Fitting a nanobody to the side of a helix bundle

The surface this nanobody covers lies along neighbouring helices of a four helix bundle protein from Persicimonas caeni. It is a mixed patch, where hydrophobic side chains sit among charged and polar ones and a short loop leaves some backbone exposed. All the structures and changes in binding described here come from computation, and none has been measured.

Target sequence: MRYKRKYTRPHENWVIWKLAMTLCGLTYRITKQIPRDEMWGLQSQMRRAAVSIPSYIAEGAAKGTSRQLRKFLYDSRASLSELETQLKICDDIGFIHAKDIDSAYRVIDNLSPALQAFITSVEGQIKT

Starting nanobody: EVQLVESGGGLVQAGGSLRLSCVASGIDISGDLMAWYRQPPGNERDWVATIYDDQIFYADSVKGRFTVSRDNAKNTLYLQMNSLEPEDTATYYCWDLEEDIWGQGTLVTVSS

Predicted complex (target, then binder):
């Protein structure tokens, strides 16, 4: 039986946060294939990047202004780019089965344009 | 067992319309993060659209032509495809990202 939270934070209703959480879980599952001698290297780096994506979204949502939200959404997008590169490295080296690499890219193909659309909407709310 | 079954595909002339259905059994898809993907012949699966609760996003290539909807009473996800182009020819799949379940796909062929 799980504890039921009284309230959910607003960002928990955002599709970008939900997609980022899905990608994070998938990344943890597929990086188990990475050799043990990369436990403190590529595996750790990929898991950190994956966790950072939804974390920056949540942090930005909590800051209270559109300008601050935009900053953290940029950081989230940067972490997504980092993870995408690390997946390519794993694919090229053969650390992760191709089907699992493809599964992660399919989630990224969903998340990346959604995140960009969200950033564009936030930028429209900010005077430059 | 948990299943997603797509239907409604077929042959259609360019400019025409089709409505695809994705019927879920064994799970309640109400509010789930779900998506439509398509796989053109000889290519990888491409993202088409995503729904989470009432939030819907579309790929640029289908925006304005395709509409996603969900009927919770029928446990069914829909894809209304209008103004179809030959480039829309593909096998269309629904994906419940929360359960990590794909349907078997339905073939859409758009003739010139």

In the starting model, the binder's L33, Y52, Q55, L97 and E98 meet the target between E12 and T22. The binder's Y37, W47, T50 and W95 face the stretch from target R106 to P113, and its F57 reaches across both helices. Every swap below is in the binder, and each candidate is built on and compared with the running best, initially this starting design.

Q: Is the L33H variant a weaker or stronger partner for the target?

A: Far weaker, the prediction says. In CDR1, L33 rests against target K18 and L19, whereas the histidine variant cannot be placed with confidence. A polar ring may be a poor match for a leucine and the hydrocarbon stem of a lysine.

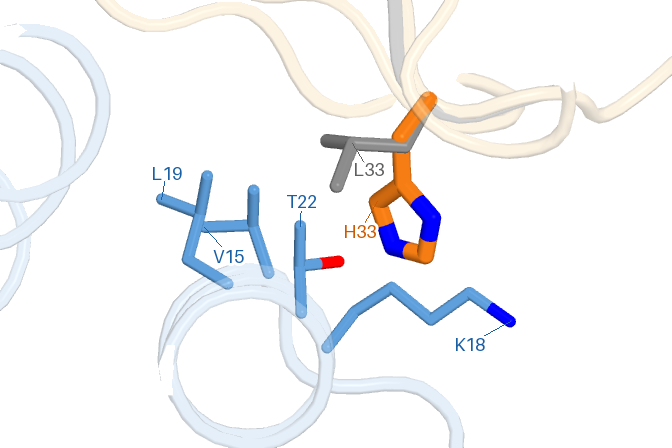
L33H is laid onto the earlier pose, with the old side chain gray, the new one orange, and target V15, K18, L19 and T22 blue. Each close-up shows one of several predicted models, with close polar atoms joined by dashes; only those that persist from model to model count as bonds in the text.

Q: Should A35G be avoided?

A: Yes, predicted binding drops sharply. A35 in CDR1 only grazes target N110, yet glycine leaves no reliable model of the complex. So faint a contact does not explain the loss, though removing the methyl group might loosen the nanobody's own structure.

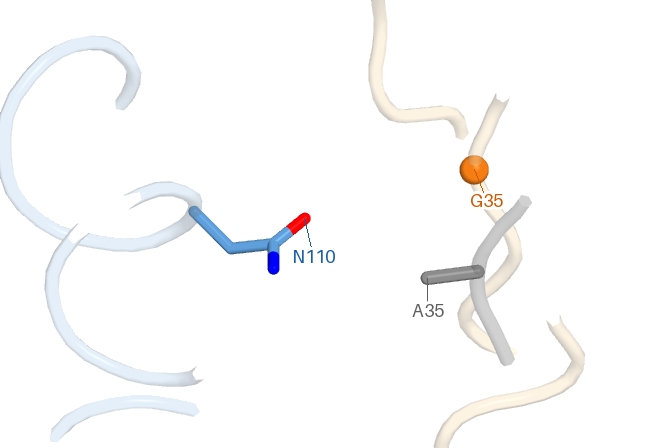
A35G is shown beside target N110.

Q: Should Y52I, F57Y and E98D go into the affinity-maturation round?

A: No; together they are predicted to undermine binding badly. In CDR2, Y52 hydrogen-bonds to the backbone of target E12 and lies against N13, W14, V15 and K18, while the binder's F57 covers target V15, A114 and A117. E98 in CDR3 forms a salt bridge with target K18. The variant's placement is uncertain, and no single swap can be blamed.

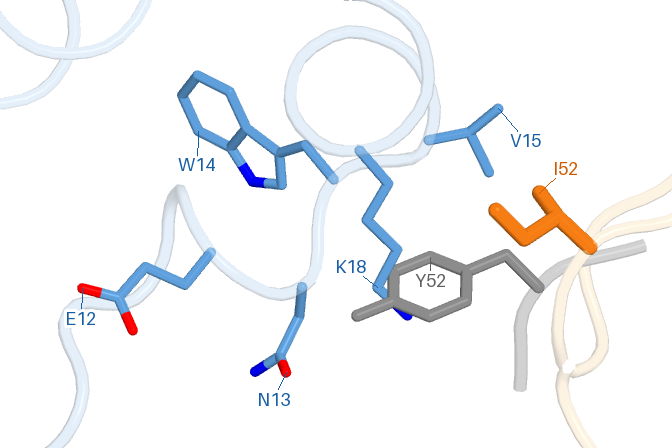
Y52I is shown with target E12, N13, W14, V15 and K18.

Q: Does Q55W make a weaker or stronger partner?

A: Much weaker, as modelled. Q55 in CDR2 hydrogen-bonds to the backbone of target N13 and V15 and leans on W14. With tryptophan, no convincing complex emerges, probably because the bulky ring cannot reproduce an amide that both donates and accepts hydrogen bonds.

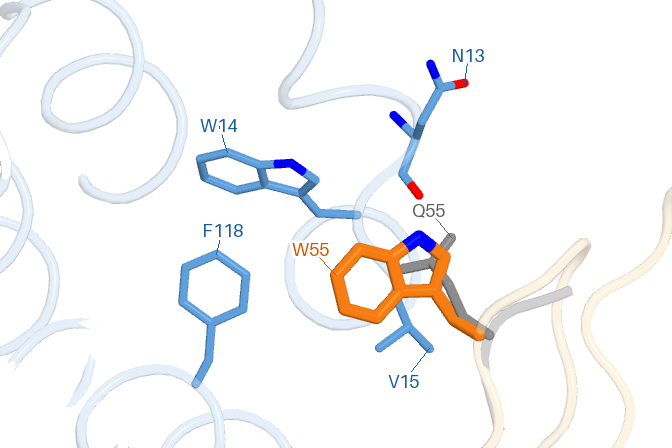
Q55W is laid onto the earlier pose near target N13, W14, V15 and F118.

Q: Should T50D be avoided?

A: Yes, computed binding falls. T50 in CDR2 touches target N110 and hydrogen-bonds to it. Aspartate instead forms a salt bridge with target R106, and the nanobody sits differently. The new charge pair apparently does not make up for leaving the original arrangement.

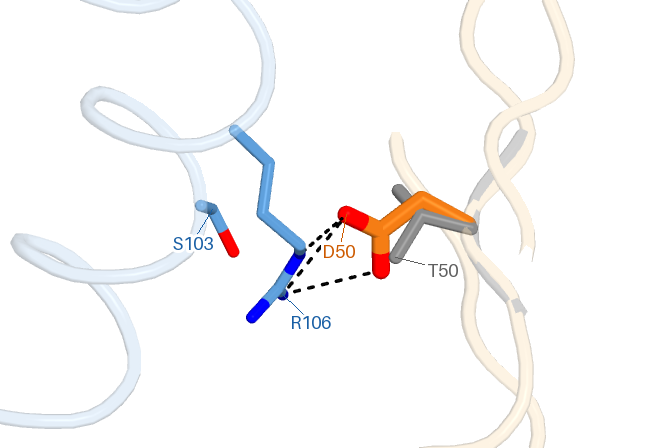
T50D is shown with target S103 and R106, with the old binder laid onto the new pose.

Q: Do A35S, T50L and W95Y belong in the affinity-maturation round?

A: Yes; they are predicted to boost binding, and this candidate becomes the running best. S35 turns a glancing contact with target N110 into a hydrogen bond, while the binder's L50 stays against N110 without threonine's bond. In CDR3, W95 lies against target R106 and V107; its replacement, Y95, keeps the R106 contact and hydrogen-bonds there.

Elsewhere, framework Y37 shifts its hydrogen bond from the target's R106 backbone to D109, binder F57 reaches target F118, and binder Y52 leaves target W14. Serine may be taking over threonine's polar role, but the gain belongs to the swaps as a group.

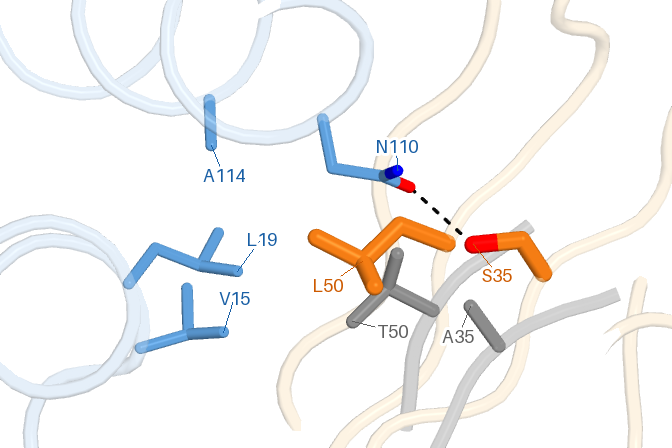
T50L and A35S are shown with target V15, L19, N110 and A114.

Q: Is the L50I variant a weaker or stronger partner?

A: Weaker, by prediction. Both side chains touch target N110, but with isoleucine the binder's L97 loses its contact with target L19. Isoleucine branches closer to the backbone than leucine, and that shape may disturb the neighbouring fit.

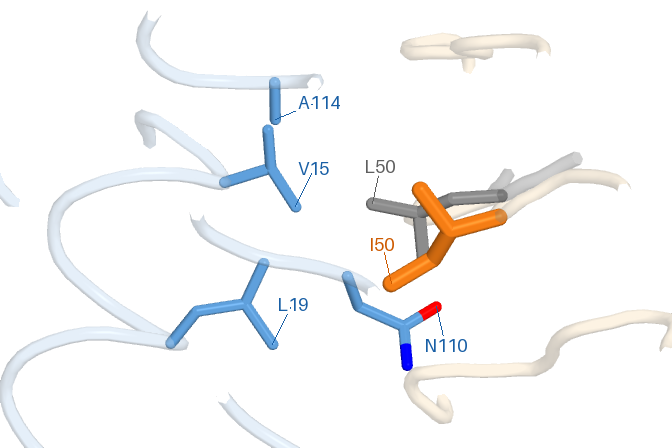
L50I is shown among target V15, L19, N110 and A114.

Q: Should L97F be avoided?

A: Yes, binding is expected to drop. L97 in CDR3 spans target L19 and N110, while phenylalanine retains only N110. The hydrogen bonds from binder Y37 to target D109 and from binder Y95 to target R106 also vanish, suggesting that the larger ring nudges its neighbours out of place.

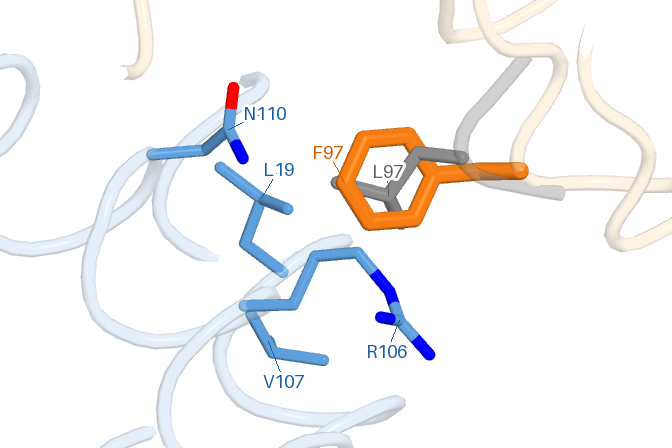
L97F is shown with target L19, R106, V107 and N110.

Q: Should Y52E, F57D and Y95W go forward to affinity maturation?

A: No; modelled binding suffers greatly. In the running best, Y52 touches target V15 and hydrogen-bonds to K18, F57 covers target V15, A114, A117 and F118, and Y95 bonds to target R106. The variant has no dependable binding geometry. Burying an acid on a hydrophobic patch is a plausible cost, although the swaps are not tested separately.

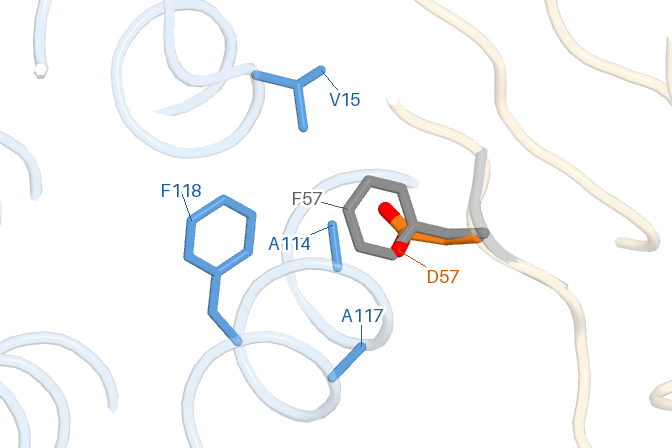
F57D is laid onto the earlier pose beside target V15, A114, A117 and F118.

Q: Does L50T give the target a weaker or stronger partner?

A: Weaker, the calculation indicates. Threonine regains the hydrogen bond to target N110 that leucine lacks, and some contacts appear elsewhere, but framework Y37 and W47 both let go of target D109. This reversal isolates one of the earlier swaps: alongside S35 and Y95, the binder's L50 makes a contribution of its own, perhaps through shape.

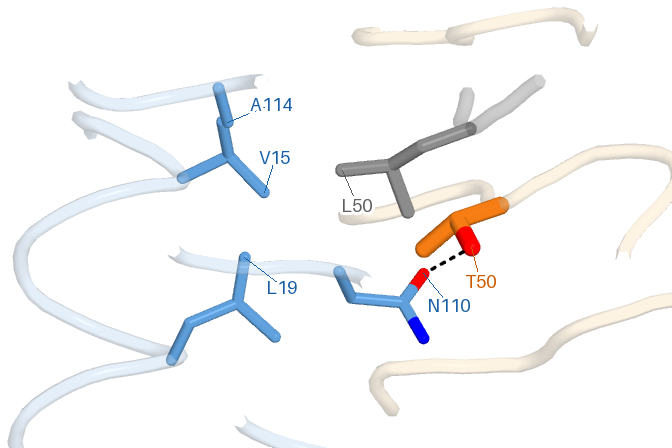
L50T is shown with target V15, L19, N110 and A114.

Q: Should Y52W be avoided?

A: No, it boosts predicted binding and joins the running best. Tryptophan gives up tyrosine's hydrogen bond to target K18, but still lies against V15 and K18 and extends to N13 and W14. The broader ring seems to cover this end of the helix more fully. Binder D100 also gains a hydrogen bond to target S103, while binder L97 slips off target L19.

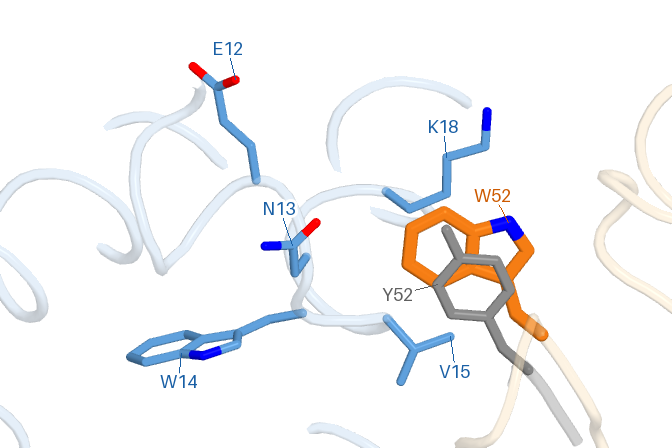
Y52W is shown against target E12, N13, W14, V15 and K18.

Q: Should Y95P go into the affinity-maturation round?

A: No; it is computed to undermine binding severely. Y95 rests on target R106 and hydrogen-bonds to it, and the proline variant finds no trustworthy placement. Proline lacks both the reach and the hydroxyl, and it may also distort the strand leading into CDR3.

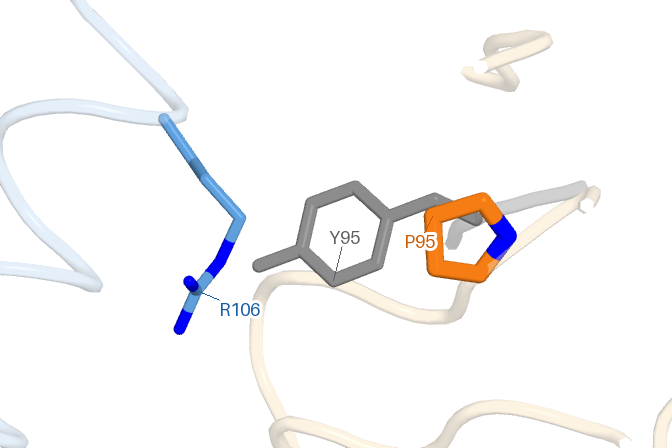
Y95P is laid onto the earlier pose next to target R106.

Q: Is the L33V variant a weaker or stronger partner?

A: Stronger, as predicted, so V33 is carried into the running best. Valine keeps leucine's contacts with target K18 and L19. Binder L50 now reaches target V15 and binder L97 returns to target L19, although the bond from binder D100 to target S103 goes. A smaller hydrophobic side chain may let its neighbours settle closer.

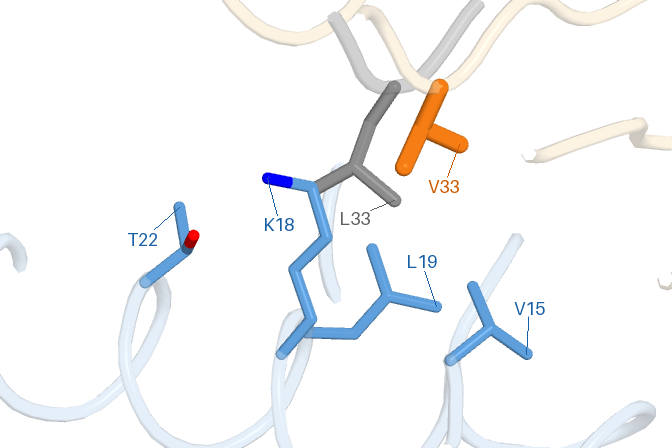
L33V is shown with target V15, K18, L19 and T22.

Q: Should the combination of V33Y, S35N and Y95M be avoided?

A: Yes, modelled binding drops steeply. Y33 keeps target L19 but trades K18 for V15, N35 still hydrogen-bonds to target N110, and M95 touches target R106 without tyrosine's bond. Binder L97 gains target R106 and V107, but framework W47 loses its bond to target N110, and binder L50 and W52 lose target V15 and N13, respectively. Crowding and lost hydrogen bonds could both contribute.

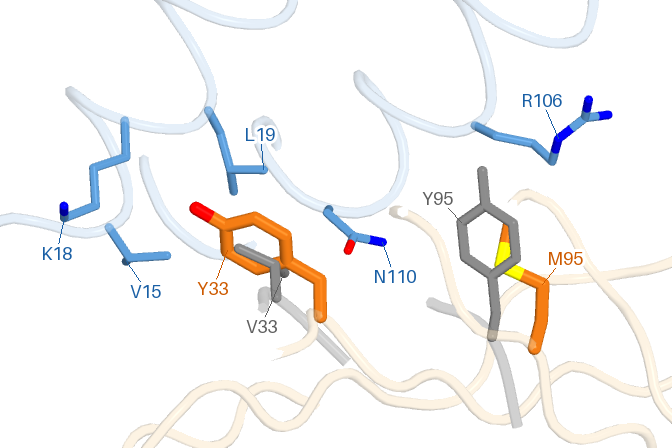
V33Y and Y95M are shown with target V15, K18, L19, R106 and N110.

Q: Do S35G, Y95F and L97N belong in the affinity-maturation round?

A: No; the expected loss of binding is large. The swaps remove the hydroxyls that bond to target N110 and R106, and put a polar amide where leucine meets target L19 and N110. The resulting complex is too uncertain to read contacts from, and any of these changes could matter.

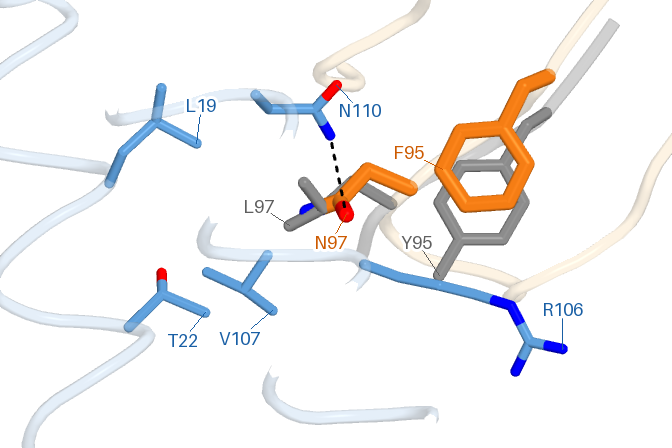
L97N and Y95F are shown with target L19, T22, R106, V107 and N110.

Q: Does Q55K make a weaker or stronger partner?

A: Far weaker, according to the prediction. Q55 bonds to the backbone of target N13 and V15 and nestles against W14 and V15, whereas the lysine variant has no clear resting place. Lysine's charged tip can donate hydrogen bonds but cannot accept them. As with tryptophan, losing the amide's fit to the backbone is a likely cause.

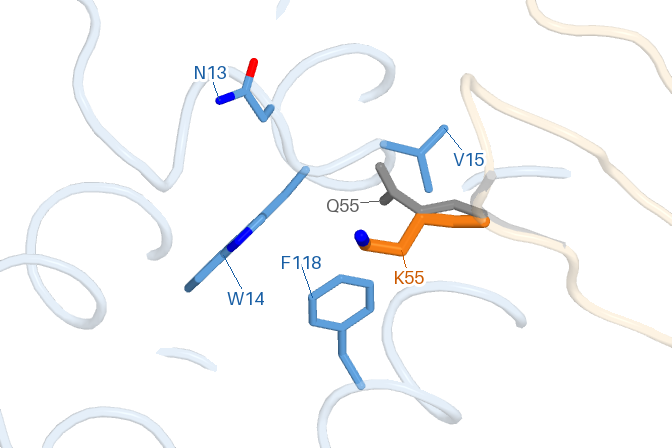
Q55K is laid onto the earlier pose beside target N13, W14, V15 and F118.

Q: Should Q55K be avoided when it comes with F57I and Y95W?

A: Yes, computed binding falls a long way. K55 merely brushes target N13, with glutamine's backbone bonds gone. I57 keeps target A114 but loses V15 and A117, and W95 lies on target N110 instead of bonding to R106. Other contacts rearrange too, with binder Y37 moving from target D109 back to the R106 backbone. The added swaps do not rescue the lysine.

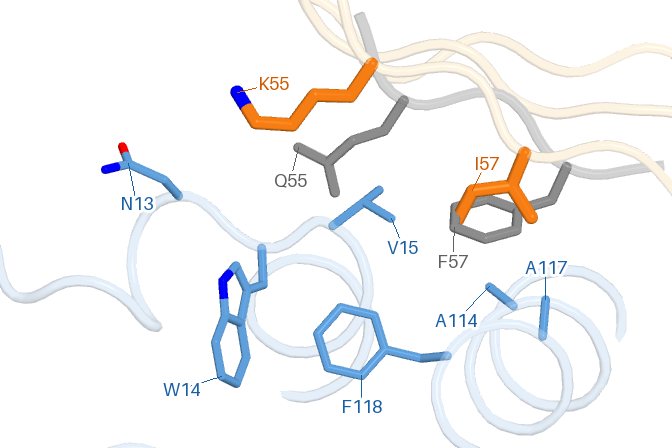
F57I and Q55K are shown with target N13, W14, V15, A114, A117 and F118.

Q: Should W52F, Q55D and E98D go into the affinity-maturation round?

A: No; they are predicted to weaken binding. F52 holds target V15 and K18 but gives up N13 and W14. D55 keeps its contact and backbone bond with target V15 while also losing N13 and W14, and D98 preserves the salt bridge to target K18. Reduced coverage around the target's loop may explain the decline.

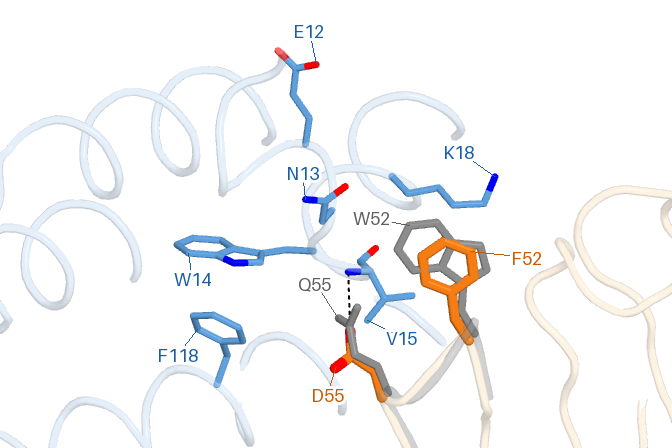
W52F and Q55D are shown with target E12, N13, W14, V15, K18 and F118.

The best design overall carries L33V, A35S, T50L, Y52W and W95Y. It is predicted to bind far better than the starting nanobody, and its interface is modelled with confidence.

Final nanobody: EVQLVESGGGLVQAGGSLRLSCVASGIDISGDVMSWYRQPPGNERDWVALIWDDQIFYADSVKGRFTVSRDNAKNTLYLQMNSLEPEDTATYYCYDLEEDIWGQGTLVTVSS

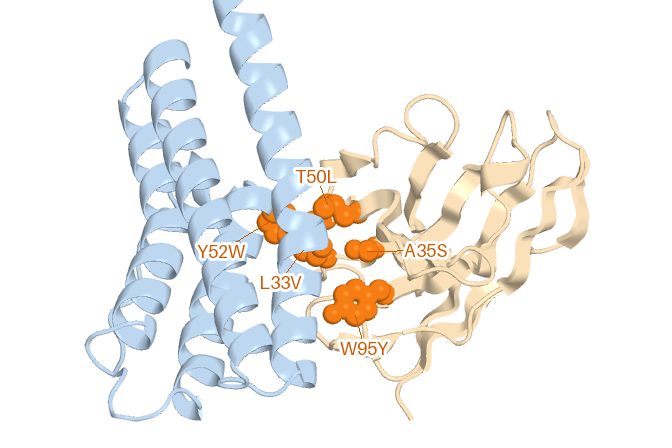
The whole final complex has the target in pale blue, the binder in pale orange, and the side chains that differ from the start as orange spheres.

Around target N13 to L19, the predictions favor a broad aromatic side chain at binder position 52, with tryptophan the best of those tried, and glutamine at 55 to pair with the exposed backbone. They favor a compact valine at binder position 33 and leucines at 50 and 97, which link target V15 and L19 to N110 on the neighbouring helix. The best design also retains F57 over target V15, A114 and A117, and E98 beside target K18, although neither binder position is tested alone.

Along target R106, D109 and N110, the favored arrangement is more polar. Binder S35 and W47 hydrogen-bond to target N110, binder Y37 to target D109, and binder Y95 to target R106, which also forms a salt bridge with binder D100 and rests against binder W102. The nanobody's framework therefore carries part of this interface alongside its loops.

In the binder, the predictions argue against histidine at 33, glycine at 35, aspartate or a beta-branched residue at 50, tryptophan or lysine at 55, proline at 95 and phenylalanine at 97. They favor hydrophobic side chains sized to their sites, with the surrounding hydrogen bonds kept intact.